# Designing a minibinder for a bacterial GCN5-related N-acetyltransferase

An arginine just beyond a glycine-rich loop marks this site on a bacterial GCN5-related N-acetyltransferase. The site also includes an aromatic helix face and a proline-rich N-terminal stretch.

Target sequence: MKMPPEPSKTRKKFSVHLLAQGDVKVFQELAHEVWPITYKDVLSKDQISYMLEMMYSKEALRQQQQDGCDLYLLQADKHSIGFLSLQHNKDNSGKTKVQKIYVLTEYQGTGAGRFLMNFAIEEAKKQGAAAVFLNVNRYNKALYFYEHFGFKNMFSEDNDIGKGYFMEDYVMEMPITSA

Starting 76-residue minibinder: MLTEFEKEFLEAFIKLIVMYQNAENGAQKVLAFLEENRSKLTPKAYERFAGLHAYFAMYGGDLTEEELKERFEKIQ

Folding the sequences together gives this model.
Amino acid sequence: MKMPPEPSKTRKKFSVHLLAQGDVKVFQELAHEVWPITYKDVLSKDQISYMLEMMYSKEALRQQQQDGCDLYLLQADKHSIGFLSLQHNKDNSGKTKVQKIYVLTEYQGTGAGRFLMNFAIEEAKKQGAAAVFLNVNRYNKALYFYEHFGFKNMFSEDNDIGKGYFMEDYVMEMPITSA
Amino acid sequence: MLTEFEKEFLEAFIKLIVMYQNAENGAQKVLAFLEENRSKLTPKAYERFAGLHAYFAMYGGDLTEEELKERFEKIQ
């Protein structure tokens, strides 16, 4: 089996930036870039297009901010390379939900995903959350990444998202034990 | 229970992951290597390699061969 040639490598400095209300254009652009690649073997193209409009239109993102979601961009040096959405203590749950967490495919394998998740966990700790939880499609292999952080599969959900489409998810949770 | 080819593939795949960490499009290039060999893998082994790739894609940056071997053994 023939191995590819050794690549060139560069160091990256990561940072995460909270977005002001309505400042959602780059967040939307990143989602349109990453979603077709992430879900090509999991969801149909029509479902991907529907969900991008439903959850990532400028109007939808602005409404999510109004409803209590904090939207963030992940940057490597000066490039926006990923995004995060967190929702703290919805309905007095005492928990933080990771609503969205994505890294552009060209920046995967660089520690960017780990950096972004560590940021999310630290924000949840600052809010005094008892746990962090998220939904992940049962066929999305990112579940192995979440298991590494200590997320455990708590139960399954089938979510009707309209137009006859469903998201078949695990709900995964990681307890936070620091006070 | 990996086939003989799959055992050889695992060693090569792990070395490739370590080689391509922190490279531009590194995760995509490792995935391309997996997809080029997909027809030589059983469906079950392919899913385990794809799981290891997903772990690398999101977590990787300083993974060792030893860590990757340990992670692969946990993927079903």

All structures and binding effects here are computed, not measured. Mutations always refer to the binder.

## Trial 1

Does binding rise after Asp62→Gln?

Prediction: No, it falls. Loop residue Asp62 forms a salt bridge with target Arg114, whereas neutral glutamine only grazes target Arg11. Losing the charge pair probably matters, and a nearby backbone hydrogen bond also disappears. The starting design stays.

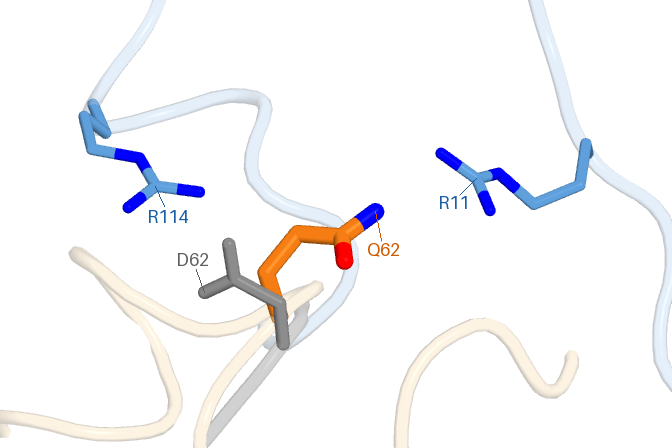
Asp62→Gln near target Arg11 and Arg114, with the old side chain gray, the new one orange and target residues blue. Throughout, dashed lines are the polar contacts of just the one model drawn; some don't hold up in repeat predictions, and the text doesn't count them.

## Trial 2

Could Met19→Arg + Arg71→Ser weaken the interaction with the target?

Prediction: Unlikely; the pair should strengthen it, and becomes the running best. In helix 1, Arg19 keeps methionine's contacts, adding packing against target Met3 and a hydrogen bond to target Pro4's backbone. In helix 4, Ser71 hydrogen-bonds to target His148, while binder Tyr55 stops doing so. Either mutation could be responsible.

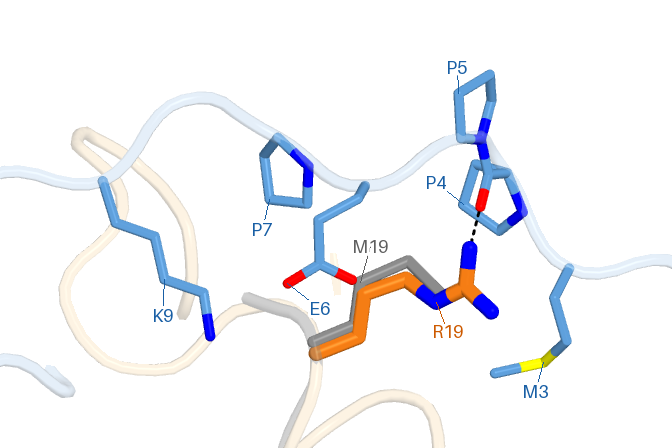
Met19→Arg beside target Met3 through Pro7 and Lys9.

## Trial 3

Which direction does binding move with Gly60→Pro?

Prediction: Sharply downward. Loop residue Gly60 makes a backbone hydrogen bond with target Gly111; with proline, no reliable bound arrangement emerges. Proline lacks an amide hydrogen and restricts the backbone, which may disrupt this pairing.

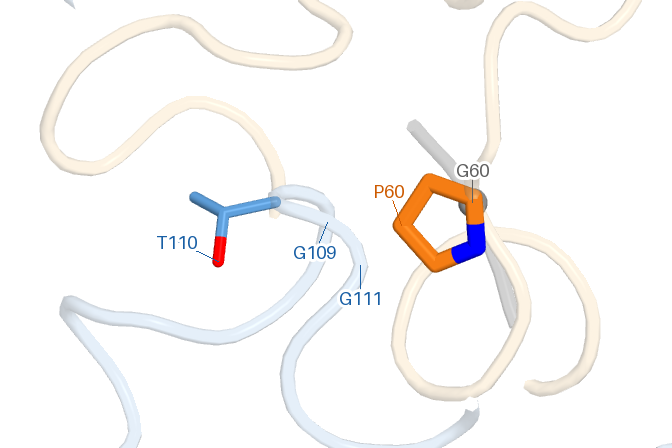
Gly60→Pro beside target Gly109, Thr110 and Gly111.

## Trial 4

Is Lys15→His + Glu47→Thr + Gly60→Lys an upgrade?

Prediction: No, a large downgrade. Beforehand, Lys15 brushes target Met3, Glu47 pairs with target Lys141, and Gly60 bonds to target Gly111. Afterward, the binder cannot be placed reliably. Glycine's loss is again a suspect, but is not isolated.

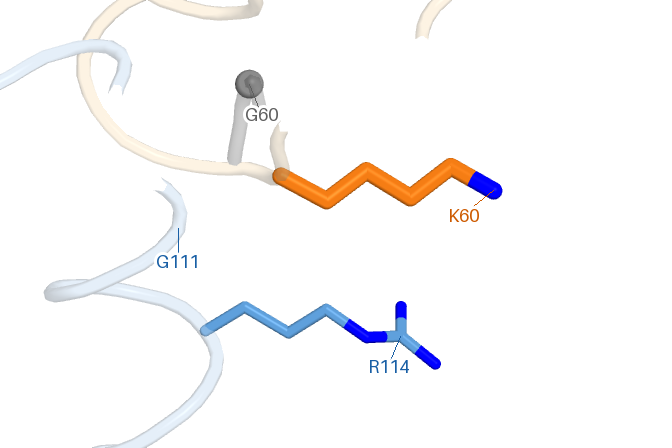
Gly60→Lys near target Gly111 and Arg114.

## Trial 5

Is Met58→Glu an upgrade over the running best for binding?

Prediction: No, it's a large downgrade. Met58, in helix 3, nestles against target Val103, Gln108 and Phe145. Glutamate loses the first two, plus a backbone bond to target Gly113. This largely nonpolar spot probably accommodates a charge poorly.

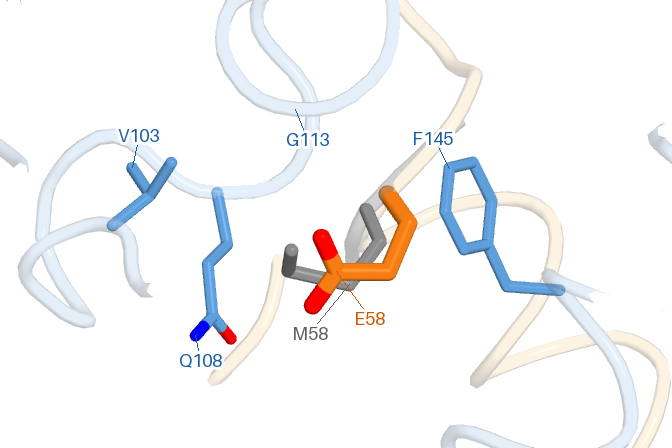
Met58→Glu among target Val103, Gln108, Gly113 and Phe145.

## Trial 6

Does binding rise after Ala12→Pro?

Prediction: No, it stays roughly flat. Either residue at this helix 1 position touches target Met1. Binder Phe5 loses its own contact there, apparently at little cost. Alanine is retained.

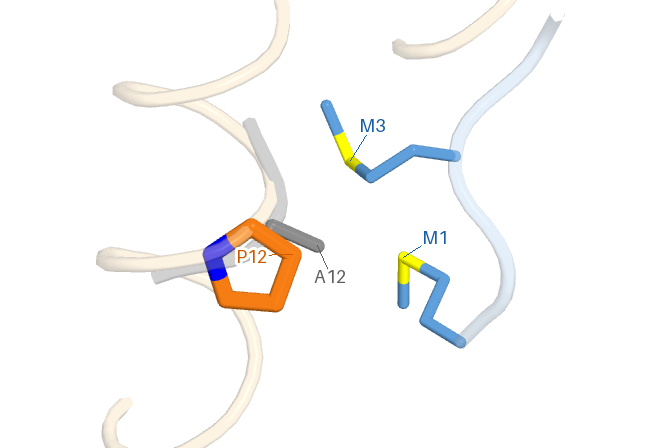
Ala12→Pro near target Met1 and Met3.

## Trial 7

Could Tyr59→Gln + Gly60→Ser weaken the interaction?

Prediction: Yes, it likely weakens it greatly. At the end of helix 3, Gln59 gains hydrogen bonds but gives up tyrosine's contact with target Phe149. Ser60 loses glycine's bond to target Gly111, and binder Asp62 loses its salt bridge. Both mutations may contribute.

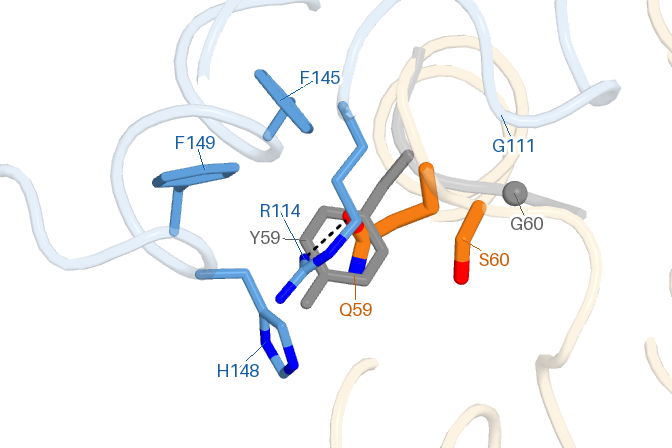
Tyr59→Gln + Gly60→Ser near target Gly111, Arg114, Phe145 and Phe149.

## Trial 8

Which direction does binding move with Leu16→Arg + Tyr59→His?

Prediction: Downward. Arg16, in helix 1, preserves leucine's packing and adds a hydrogen bond to target Lys2's backbone. His59 keeps tyrosine's partners and also reaches target His148. These contacts do not explain the decline.

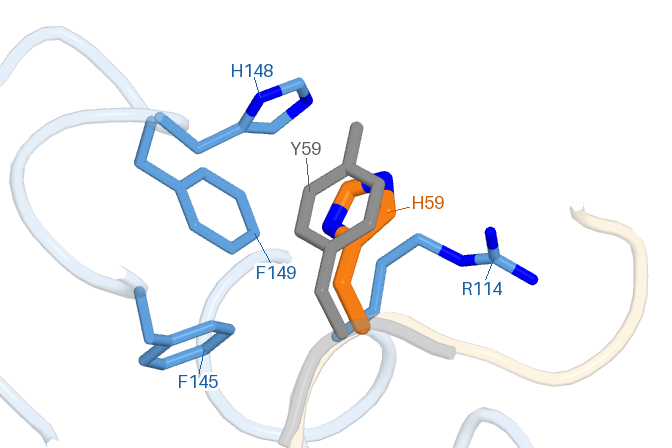
Tyr59→His among target Arg114, Phe145, His148 and Phe149.

## Trial 9

Is Tyr55→Phe an upgrade?

Prediction: Yes, an upgrade, and it is carried forward. In helix 3, tyrosine rests against target His148 alone, while phenylalanine also meets target Tyr144 and Phe145. Removing the hydroxyl plausibly lets the ring settle onto this aromatic face, outweighing binder Ser71's lost contacts with His148.

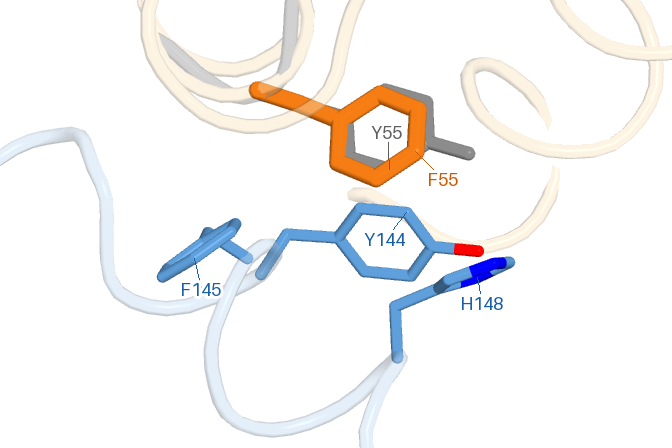
Tyr55→Phe beside target Tyr144, Phe145 and His148.

## Trial 10

Is Arg19→Gln + Gln21→Ala + Ala23→Phe an upgrade over the running best?

Prediction: No, it's a sideways move, and is not kept. Position 19 loses its salt bridge with target Glu6, and positions 18, 19 and 21 lose hydrogen bonds to target Lys9. Loop residue Phe23 spreads across target Pro7 through Lys9, and binder Glu24 engages target Lys12 and Tyr107. Gains and losses may cancel.

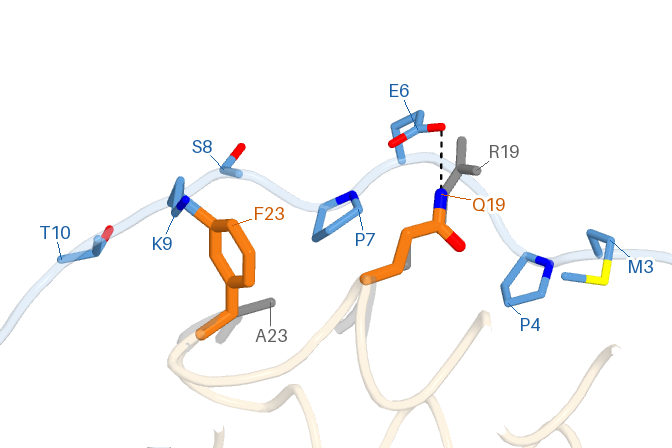
Arg19→Gln + Ala23→Phe near target Glu6, Pro7, Ser8 and Lys9.

## Trial 11

Does binding rise after Arg19→Tyr + Phe56→Trp + Lys74→Glu?

Prediction: Yes, it rises, and all three join the running best. Tyr19 trades arginine's salt bridge for packing along target Met3 through Pro7 and further hydrogen bonds to that backbone. Aromatic rings often stack well on prolines. Trp56 keeps the contact with target Gly109, and Glu74 adds a hydrogen bond to target Tyr144. This trial cannot divide the credit.

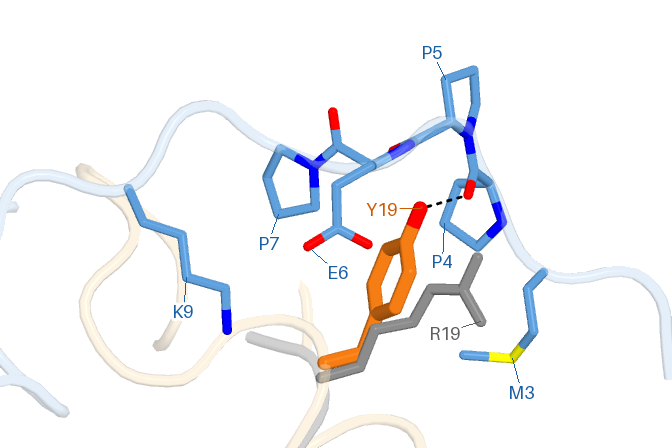
Arg19→Tyr beside target Met3 through Pro7 and Lys9.

## Trial 12

Could Glu47→Asp + Tyr59→Gln weaken the interaction?

Prediction: Yes, it likely weakens it severely. In helix 3, Asp47 loses the salt bridge with target Lys141, presumably because it is shorter. Gln59 loses target His148 and Phe149, and neighboring binder residues shed packing too. The two effects are not separated.

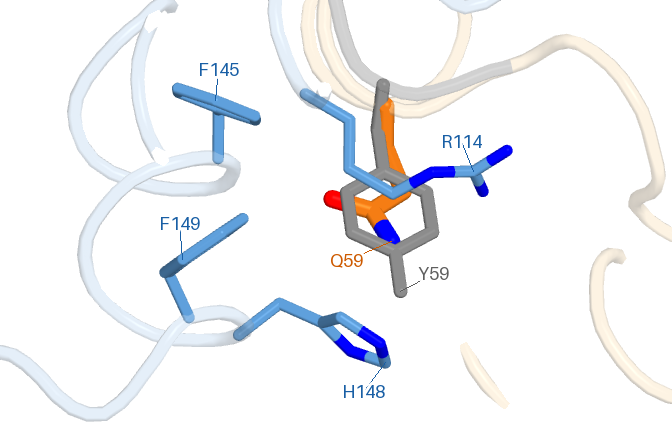
Tyr59→Gln among target Arg114, Phe145, His148 and Phe149.

## Trial 13

Which direction does binding move with Val18→Leu + Ala27→Val?

Prediction: Downward. In helix 1, Leu18 loses the hydrogen bond from valine's backbone to target Lys9. In helix 2, Val27 still touches target Gln108, but binder Met58 loses target Val103. Extra bulk at either position may shift the fit.

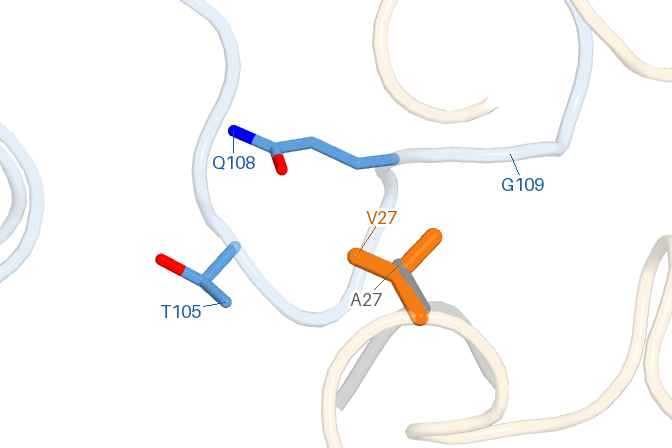
Ala27→Val near target Thr105, Gln108 and Gly109.

## Trial 14

Is Tyr59→Ala an upgrade?

Prediction: No, a downgrade. Alanine still touches target Phe145 but loses packing against target Arg114, His148 and Phe149, along with the hydrogen bond to His148. This lone mutation suggests that tyrosine's large side chain helps by spanning two target helices.

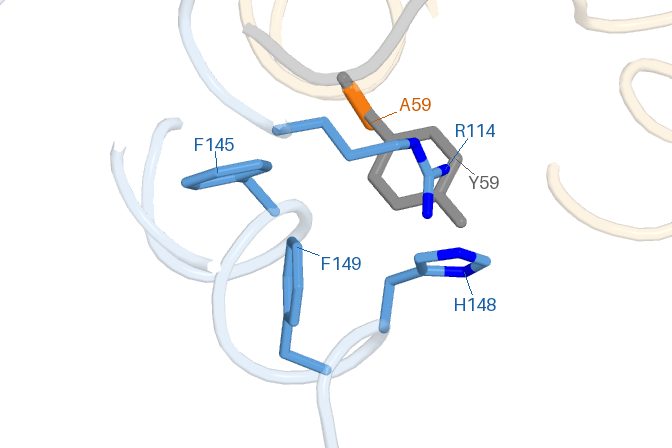
Tyr59→Ala among target Arg114, Phe145, His148 and Phe149.

## Trial 15

Is Glu74→Lys an upgrade over the running best for binding?

Prediction: No, it's a sideways move, so glutamate stays. Restoring lysine in helix 4 removes the hydrogen bond to target Tyr144 but preserves the packing. Trial 11's gain therefore probably comes from Tyr19, Trp56 or both.

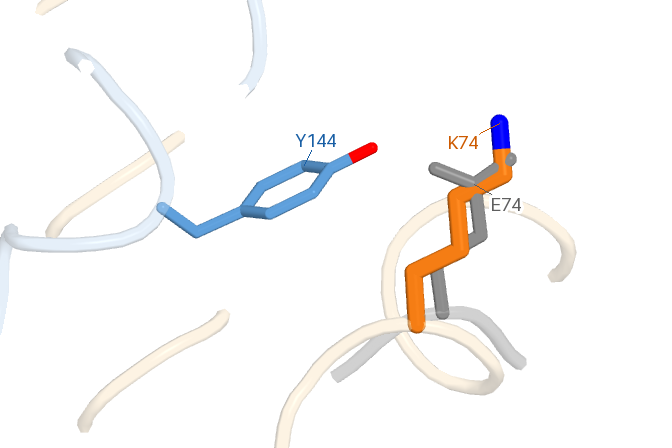
Glu74→Lys beside target Tyr144.

## What this target wants from a binder

The overall best design comes from trial 11 and is predicted to bind far better than the start. It carries Met19→Tyr + Tyr55→Phe + Phe56→Trp + Arg71→Ser + Lys74→Glu.

Final sequence: MLTEFEKEFLEAFIKLIVYYQNAENGAQKVLAFLEENRSKLTPKAYERFAGLHAFWAMYGGDLTEEELKESFEEIQ

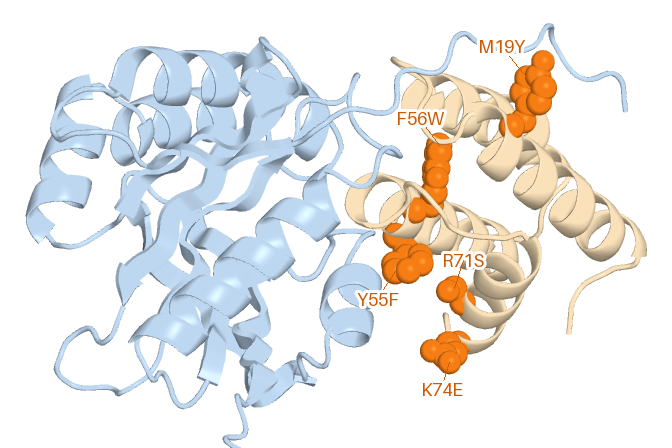
The final complex, with the target pale blue, the binder pale orange and side chains that differ from the start as orange spheres.

The predictions favor an interface centered on the end of binder helix 3: nonpolar Phe55 and Met58 and aromatic Tyr59 against the target's aromatic helix, then Gly60 paired with its glycine-rich loop. They also favor acidic side chains at binder positions 47 and 62 that reach target Lys141 and Arg114, and probably tyrosine at 19 along the target's prolines. The evidence for 19 and 47 comes only from combined mutations.

Binder positions 12 and 74 tolerate the alternatives tried. The predictions argue against a negative charge at 58, a smaller residue at 59, replacing Gly60, neutralizing Asp62, or enlarging 18 and 27 together.